Substitutions in a nanobody against a DUF2794 domain-containing protein

The target, a DUF2794 domain-containing protein from Alphaproteobacteria: MQTVSPTARPKPEPVMWTRRELDTILRVYGRFVAQGEWKDYAIDGLRTEAVFSIFRRHSEMPMFSVIKTPADANRQGQFKVVSVSGQILKRGHDLTQVMTVFDKKKFRVID

The starting nanobody, numbered sequentially rather than by an antibody scheme: QVQLQESGGGLVQPGGSLRLSCAASGTTESLYYAGWYRQAPGKERELVASIIGLGFTKYAESVEGRFTISRDNVKNTLYLQMNSLKPEDTAMYYCRDLFDNSWGQGTQVTVSS

Backbone model:
């Protein structure tokens, strides 16, 4: 829990995942790591969004990104999964439901 | 706000071992997303190892196989077991809570014959 600023200063701080959000993502991530499908991750907090990047190999480009954009919470939903091409694979208000995009067979890639 | 205190640094011969500890206290005590960084003189601070969630770990290539990060959630303490130490491991080692972006003050590790 961050300390509340008395002046509510403009927040230069990045958008961050909560522990519950990360647990939700990591539950799915761990399944694919155990299957040998995913090898690495990166977590970034940006000015407008938090990003969890998923890598098939130790490459420079993520295979998927899970993104929280709080500004979208009152519209299409603040959570989305995006492919390497930039295509939105699933978007919504509930991170658990958005993460079910990975339950489809096409995301269980076998090399 | 997490307060972090490192310990366990010291002088050791090449091939030796050290175990660093980082005790966390304050408003968050889980070390949910935490890591060890190091900074050698004249170099930038670099990630050595990190741990997140249920125990997903990452290691710098230069230490993989020699160092082990671990966490005790009961004691709220992060560890770095450093084996087969080399002179190039000489650095100030810092504990970081990546969730809160909090840093410890550092503990010096010196590997020299």
């Amino acid at each position: 829990m961050q300390t509340v600023s008395p002046t509510a200063r403009p927040k230069p701080e990045p958008v961050m995942w909560t522990r519950r959000e990360l647990d939700t993502i990591l539950r799915v991530y761990g399944r694919f790591v155990a299957q040998g499908e995913w090898k690495d991750y990166a977590i970034d907090g940006l000015r407008t969004e938090a990003v969890f990047s998923i890598f098939r190999r130790h490459s420079e480009m993520p295979m998927f990104s899970v993104i929280k954009t709080p500004a979208d919470a009152n519209r299409q939903g603040q959570f989305k999964v995006v492919s390497v091409s930039g295509q939105i694979l699933k978007r919504g208000h509930d991170l658990t439901q958005v993460m079910t995009v990975f339950d489809k067979k096409k995301f269980r890639v076998i090399d | 706000q997490v307060q972090l205190q490192e310990s366990g640094g010291g002088l050791v011969q090449p091939g030796g071992s050290l175990r660093l500890s980082c005790a966390a206290s304050g408003t968050t005590e889980s070390l949910y997303y935490a890591g060890w960084y190091r900074q050698a003189p004249g170099k930038e601070r670099e990630l050595v190892a990190s741990i997140i969630g249920l125990g997903f770990t990452k290691y710098a290539e230069s230490v993989e196989g020699r160092f082990t990060i671990s966490r005790d959630n009961v004691k709220n303490t992060l560890y770095l077991q450093m084996n087969s130490l080399k002179p190039e491991d000489t650095a100030m080692y810092y504990c970081r809570d990546l969730f809160d972006n909090s840093w410890g003050q550092g503990t010096q590790v010196t590997v020299s014959s």

All structures and outcomes here came from comparing computed predictions, and none was measured.

Round 1 put I52P and F99L on the binder, and predicted binding was far down against the starting design. Ile52 in CDR2 had rested against the target's Leu26 and Tyr41, and Phe99 in CDR3 against its Thr18, Arg19 and Leu22. The variant could not be placed reliably, so there were no new contacts to read, and this round alone could not say which substitution was responsible. The starting design stayed the current lead.

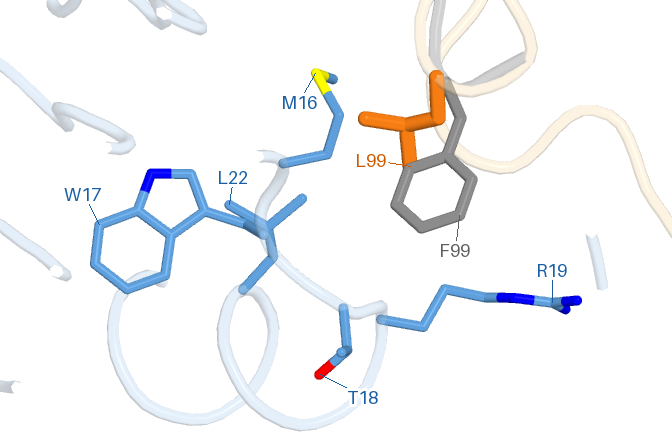
F99L, with the variant overlaid on the earlier pose, near target Met16, Trp17, Thr18, Arg19 and Leu22 (old side chain gray, new one orange, target residues blue). Here and below, any dashes link polar atoms that lie close in one sampled model; the description keeps to bonds found in a majority of the models.

Bearing only F99L in round 2, the binder was predicted to bind far more strongly. Leu99 kept just Arg19 of the phenylalanine's partners, and the binder settled differently. Its Tyr33 left the target's Ile43 for Arg19, Leu22 and a hydrogen bond to the Asp23 backbone, while its Tyr32 gave up Leu22 and a hydrogen bond to Asp23. The smaller side chain may have allowed a better overall fit. F99L was carried forward, and its result pointed to Pro52, which restricts the backbone and lacks an amide hydrogen, as the problem in round 1.

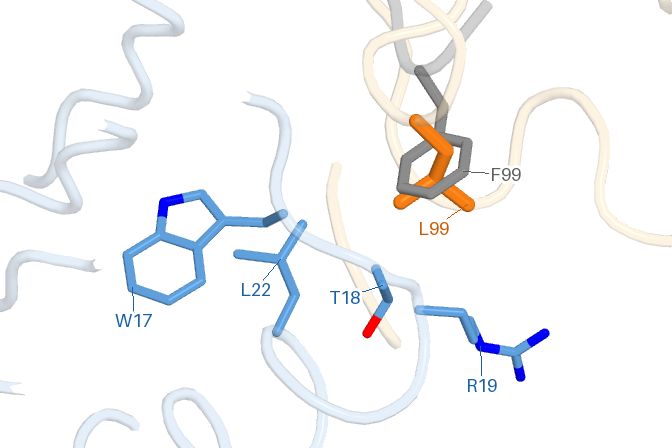
F99L beside target Trp17, Thr18, Arg19 and Leu22.

In round 3, with the current lead as the baseline, F56Y lowered predicted affinity and was dropped. Phe56 in CDR2 had lain against Leu26, Tyr29, Gly30 and Val33 of the target. Tyrosine lost Val33, although its backbone gained a hydrogen bond to the target's Tyr41. A hydroxyl was probably unwelcome on this largely nonpolar patch.

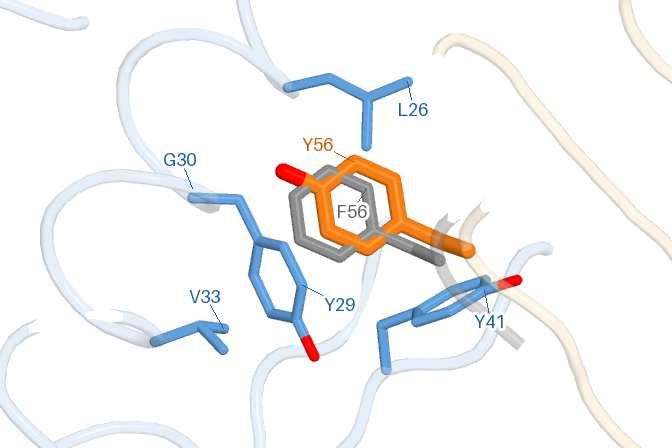
F56Y with target Leu26, Tyr29, Gly30, Val33 and Tyr41.

Round 4 tested the E29R and Y32R variant against the current lead, and its predicted binding was judged far worse. In CDR1, Glu29 had grazed the target's Arg19 and Tyr32 had leaned against it. Arg29 found no lasting partner, and Arg32 brought a positive charge close to Arg19. Repulsion was a likely cause, though the loss of the acid or the ring could also have mattered. Neither substitution was kept.

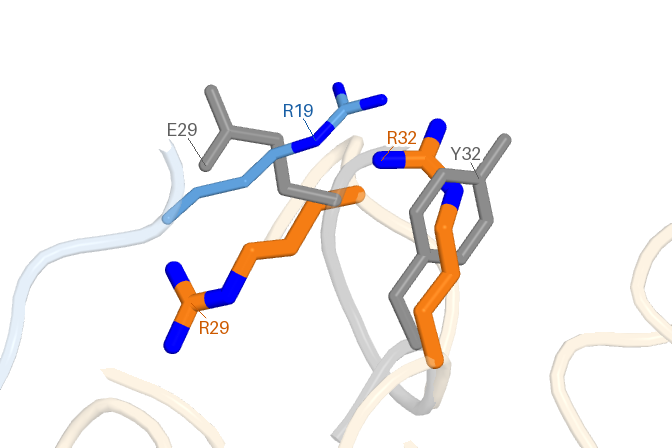
Y32R and E29R near target Arg19.

After Y33I and S50M in round 5, predicted binding was far worse than that of the current lead, which stayed in place. Tyr33 in CDR1 had touched the target's Arg19, Leu22 and Leu26 and hydrogen-bonded to Asp23, and Ser50 in CDR2 had hydrogen-bonded to the target's Tyr41. The variant gave no trustworthy complex. Both substitutions removed a hydroxyl from the interface, but their effects could not be separated.

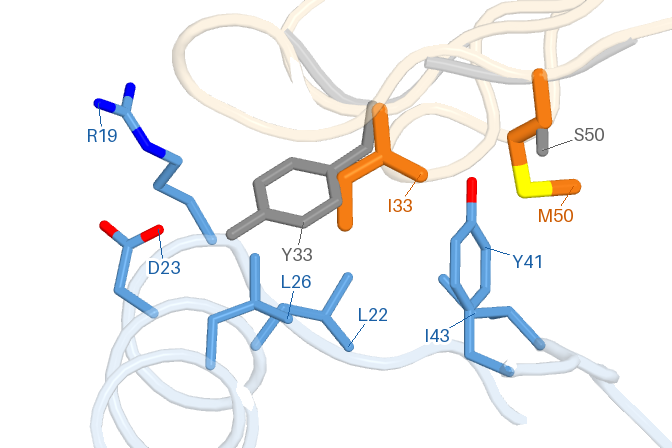
Y33I and S50M, with the variant overlaid on the earlier pose, among target Arg19, Leu22, Asp23, Leu26, Tyr41 and Ile43.

Round 6 put S30G and Y32F on the binder, and predicted binding went up. Binder position 30 stayed clear of the target as either serine or glycine, and Phe32 lay against the target's Arg19 just as tyrosine had. The contacts therefore did not explain the gain. Glycine may have eased the CDR1 backbone, or the ring may have sat better without its hydroxyl. Both substitutions entered the current lead.

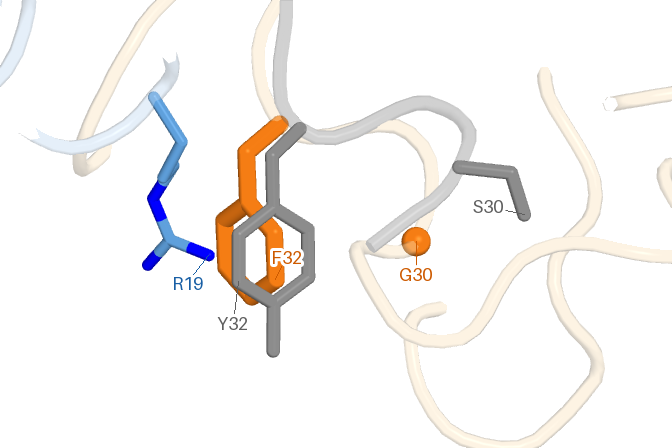
Y32F and S30G near target Arg19.

Bearing N101L in round 7, the binder was expected to bind less strongly, and the substitution was dropped. Asparagine and leucine at this CDR3 position both touched the target's Pro14 and Met16. The unchanged contacts offered no explanation, but a more hydrophobic side chain evidently brought no benefit here.

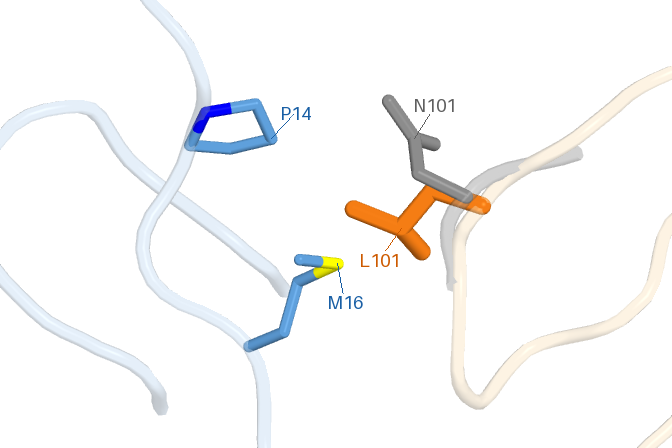
N101L beside target Pro14 and Met16.

In round 8, F32W with S50G sharply lowered predicted affinity from the baseline of the current lead. Trp32 still met the target's Arg19. Ser50, however, had been hydrogen-bonded to the target's Tyr41, and glycine made only faint contact with it. The binder's Asn101 also lost the target's Pro14. The missing hydrogen bonding was the most visible damage, though the larger ring may have contributed. The pair was discarded.

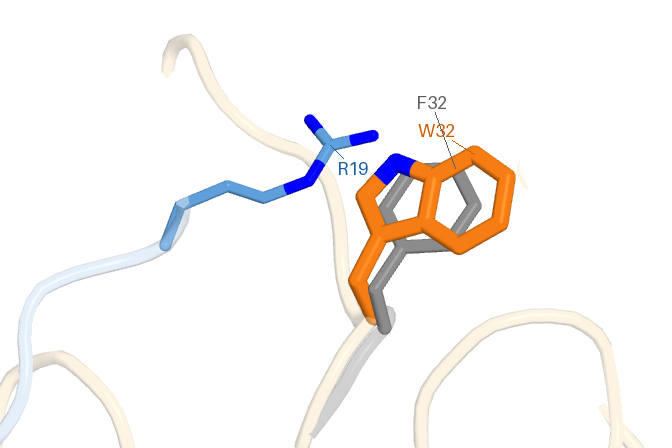
F32W beside target Arg19.

The variant in round 9 carried I52V and L54P, both in CDR2, and its predicted binding was judged better than the current lead's. Val52 kept isoleucine's partners, the target's Leu26, Tyr41 and Ile43, while Pro54 brushed Leu26 where leucine had made no consistent contact. The binder also repositioned. Its Phe32 spread along the target helix onto Leu22, Asp23 and Leu26, and its Tyr33 lost Arg19 and the hydrogen bonding to Asp23. A trimmer side chain or a stiffer loop may have allowed this seating. The two were carried forward together.

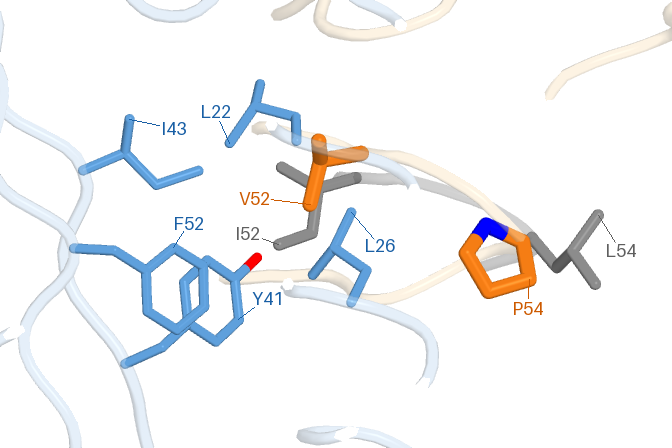
I52V and L54P with target Leu22, Leu26, Tyr41, Ile43 and Phe52.

After G53E in round 10, predicted binding was far worse than that of the current lead, so glycine stayed. Both residues at this CDR2 position only skimmed the target's Leu26, leaving the contacts uninformative. The loop may have needed backbone angles that glycine adopts easily, or there may have been little room for a charged side chain.

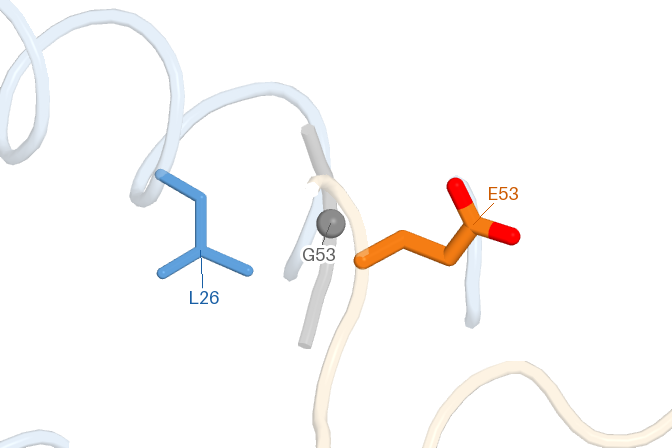
G53E near target Leu26.

Round 11 put F32I and L98V on the binder, and predicted binding was far down. Phe32 had covered the target's Arg19, Leu22, Asp23 and Leu26, whereas isoleucine reached only Arg19. In CDR3, Val98 lost leucine's slight contact with the target's Met16, and Leu99 picked up Leu22. The shorter, branched isoleucine seemed a poor stand-in for a flat ring along the helix, although it was not tested alone. Neither substitution was kept.

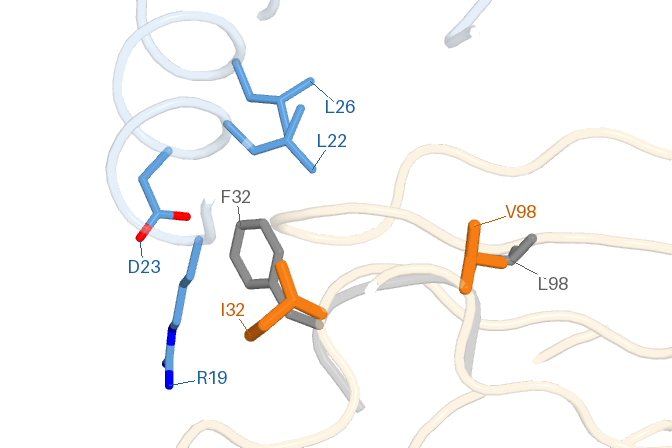
F32I and L98V with target Arg19, Leu22, Asp23 and Leu26.

Bearing E29L and V52L in round 12, the binder was predicted to bind far less strongly, and the current lead stood. Glu29 had by then been lying against the target's Arg19 and hydrogen-bonding to it through the backbone, and Val52 had sat among the target's Leu26, Tyr41 and Ile43. No dependable arrangement emerged for the variant. Losing the acid beside Arg19 could have been responsible, as could leucine's different branching at position 52.

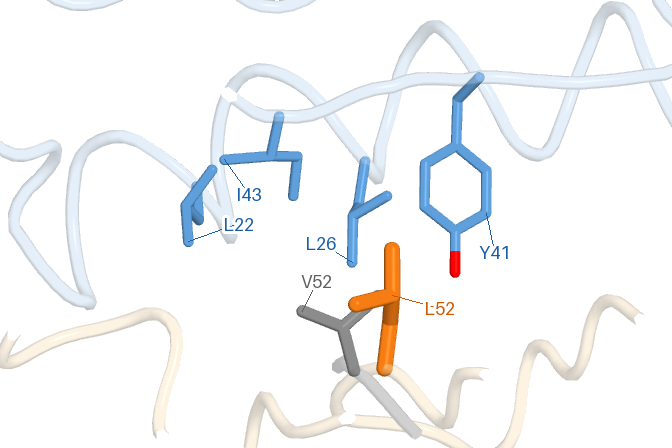
V52L with target Leu22, Leu26, Tyr41 and Ile43.

In round 13, with the current lead as the baseline, Y33K greatly lowered predicted affinity and was dropped. Tyr33 had been resting against the target's Met16 and Ile43, and with lysine the binder could not be positioned with any certainty. A flexible, charged chain was probably a poor replacement for an aromatic ring against these hydrophobic residues.

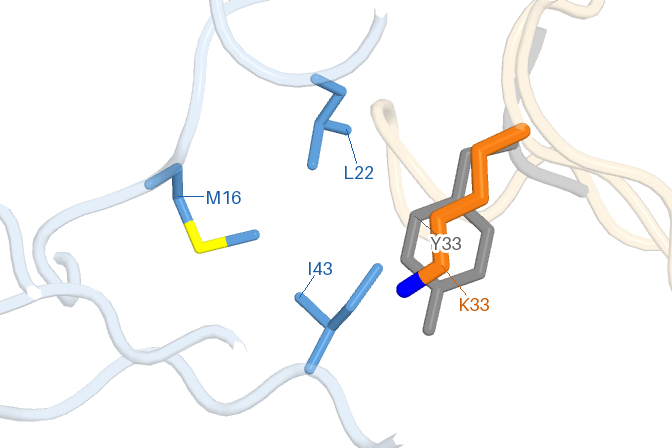
Y33K with target Met16, Leu22 and Ile43.

Round 14 compared the F32W and F56W variant with the current lead, and its predicted binding was judged far worse. Trp32 kept all of phenylalanine's partners. Trp56 kept the target's Leu26, Tyr29 and Tyr41, including the backbone hydrogen bond to Tyr41, and added the target's Gly30 and Val33. Touching more of the target did not help, and the contacts did not show why. One or both indoles may have been too bulky. Both phenylalanines stayed.

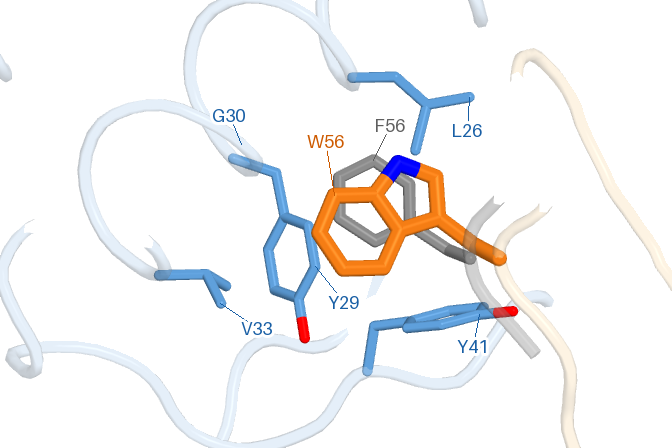
F56W with target Leu26, Tyr29, Gly30, Val33 and Tyr41.

After G53R and L98I in round 15, predicted binding was far worse than that of the current lead. Arg53 formed a salt bridge with the target's Asp23 and pressed against Leu26, which glycine had only skimmed. Ile98 grazed the target's Met16 as leucine had, and Leu99 gained that contact. Elsewhere, the binder's Glu29 lost its side-on contact with Arg19, its Phe32 lost Leu26 and its Val52 lost Tyr41. Accommodating arginine may have cost more than the salt bridge returned, though L98I could have shared the blame. The pair was dropped.

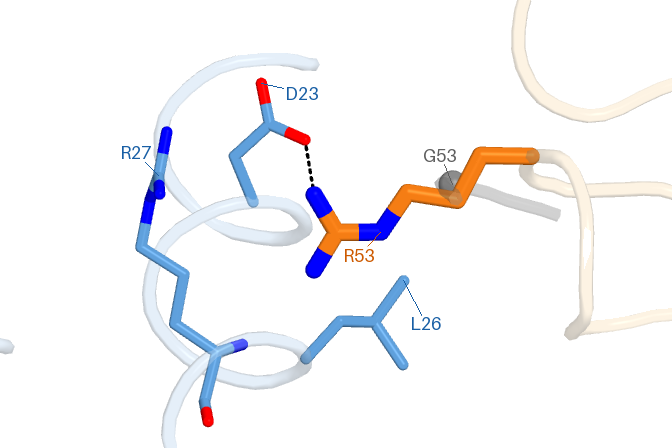
G53R with target Asp23, Leu26 and Arg27.

Round 16 put F56T on the binder, and predicted binding was far down, so it was not kept. Phe56 had lain against the target's Leu26, Tyr29 and Tyr41, and the threonine variant yielded no reliable model of the complex. A small, polar side chain presumably left too much of that surface uncovered.

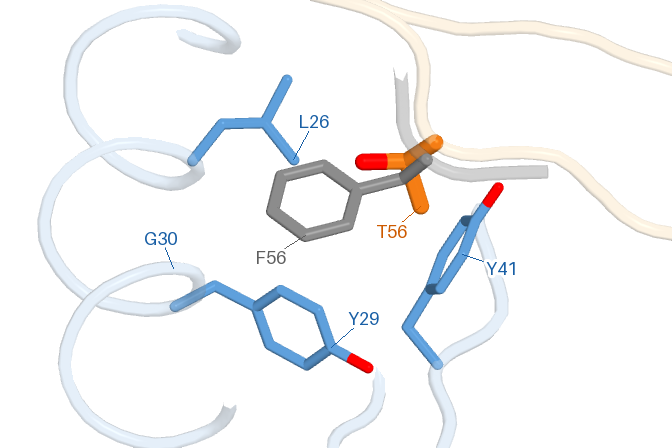
F56T with target Leu26, Tyr29, Gly30 and Tyr41.

Bearing F56I in round 17, the binder was predicted to bind far less strongly. Isoleucine kept the target's Tyr29 and Tyr41 but lost Leu26 and the backbone hydrogen bond to Tyr41. The binder's Pro54 closed in on Leu26 without making up the difference. Hydrophobicity alone was apparently not enough, and the reach and flat shape of phenylalanine seemed to matter. The current lead was unchanged.

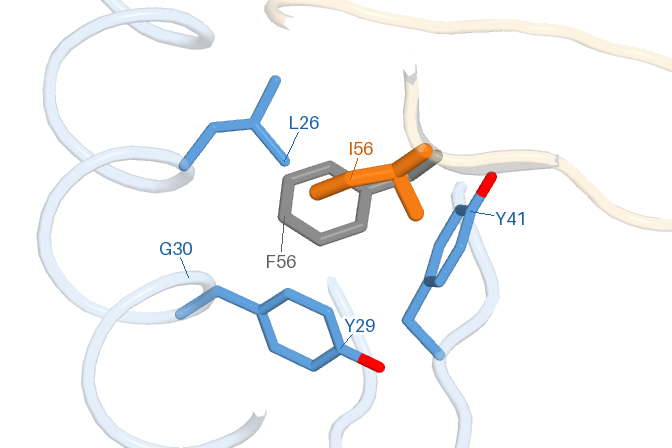
F56I with target Leu26, Tyr29, Gly30 and Tyr41.

In round 18, V52F with L99E greatly lowered predicted affinity from the baseline of the current lead. Val52 had fitted among the target's Leu26, Tyr41 and Ile43, and Leu99 had lain against its Arg19. The variant could not be placed convincingly, so there was no sign of a salt bridge from Glu99 to Arg19. Crowding at position 52 and loss of the nonpolar contact at 99 were both plausible causes. Neither substitution was kept.

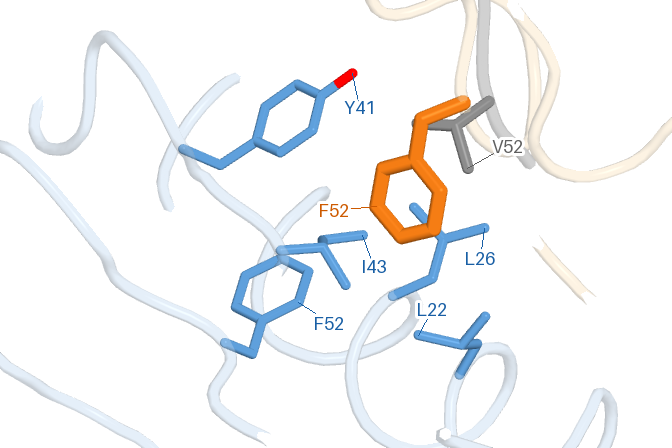
V52F with target Leu22, Leu26, Tyr41, Ile43 and Phe52.

The best design overall came from round 9 and carried S30G, Y32F, I52V, L54P and F99L. It was predicted to bind far better than the start, with a confidently modelled interface.

The final sequence: QVQLQESGGGLVQPGGSLRLSCAASGTTEGLFYAGWYRQAPGKERELVASIVGPGFTKYAESVEGRFTISRDNVKNTLYLQMNSLKPEDTAMYYCRDLLDNSWGQGTQVTVSS

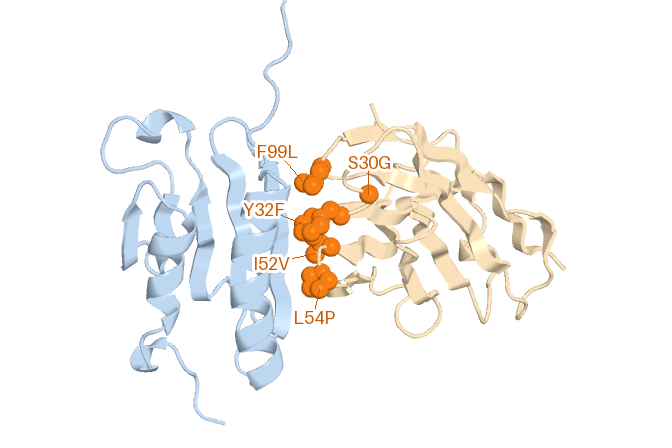
The whole final complex, with the target pale blue, the binder pale orange and the side chains that differ from the start as orange spheres.

The predictions favored a binder that covered the target's helical face from Arg19 to Tyr29, and the strand from Asp40 to Ile43, with closely sized, mostly nonpolar side chains. Phenylalanine was preferred at binder position 56, against Leu26, Tyr29 and Tyr41, where tyrosine, threonine and isoleucine each did worse alone. It was also favored at 32, along the helix, though every alternative there came with a second substitution. Position 52 suited a compact, beta-branched residue, valine or isoleucine, among Leu26, Tyr41 and Ile43. Position 33 did best with its tyrosine against Met16 and Ile43, and at 99, beside Arg19, leucine was far better than phenylalanine.

Around that core, the predictions favored keeping the binder's Gly53 and Asn101 and, less certainly, Glu29 next to the target's Arg19 and Ser50 near its Tyr41. Gly30 and Pro54 belonged to improved binders but were never tested alone. The binder's Lys58 formed a salt bridge with Asp40 and a hydrogen bond to the Tyr41 backbone in both the starting and final designs, but was never varied. The predictions argued against positive charge close to Arg19, charged residues at binder positions 33 and 53, proline at 52, and extra bulk at 32, 52 or 56, although the tryptophans and the larger residues at 52 were only seen in pairs. A new salt bridge or a wider footprint was no guarantee of better predicted binding.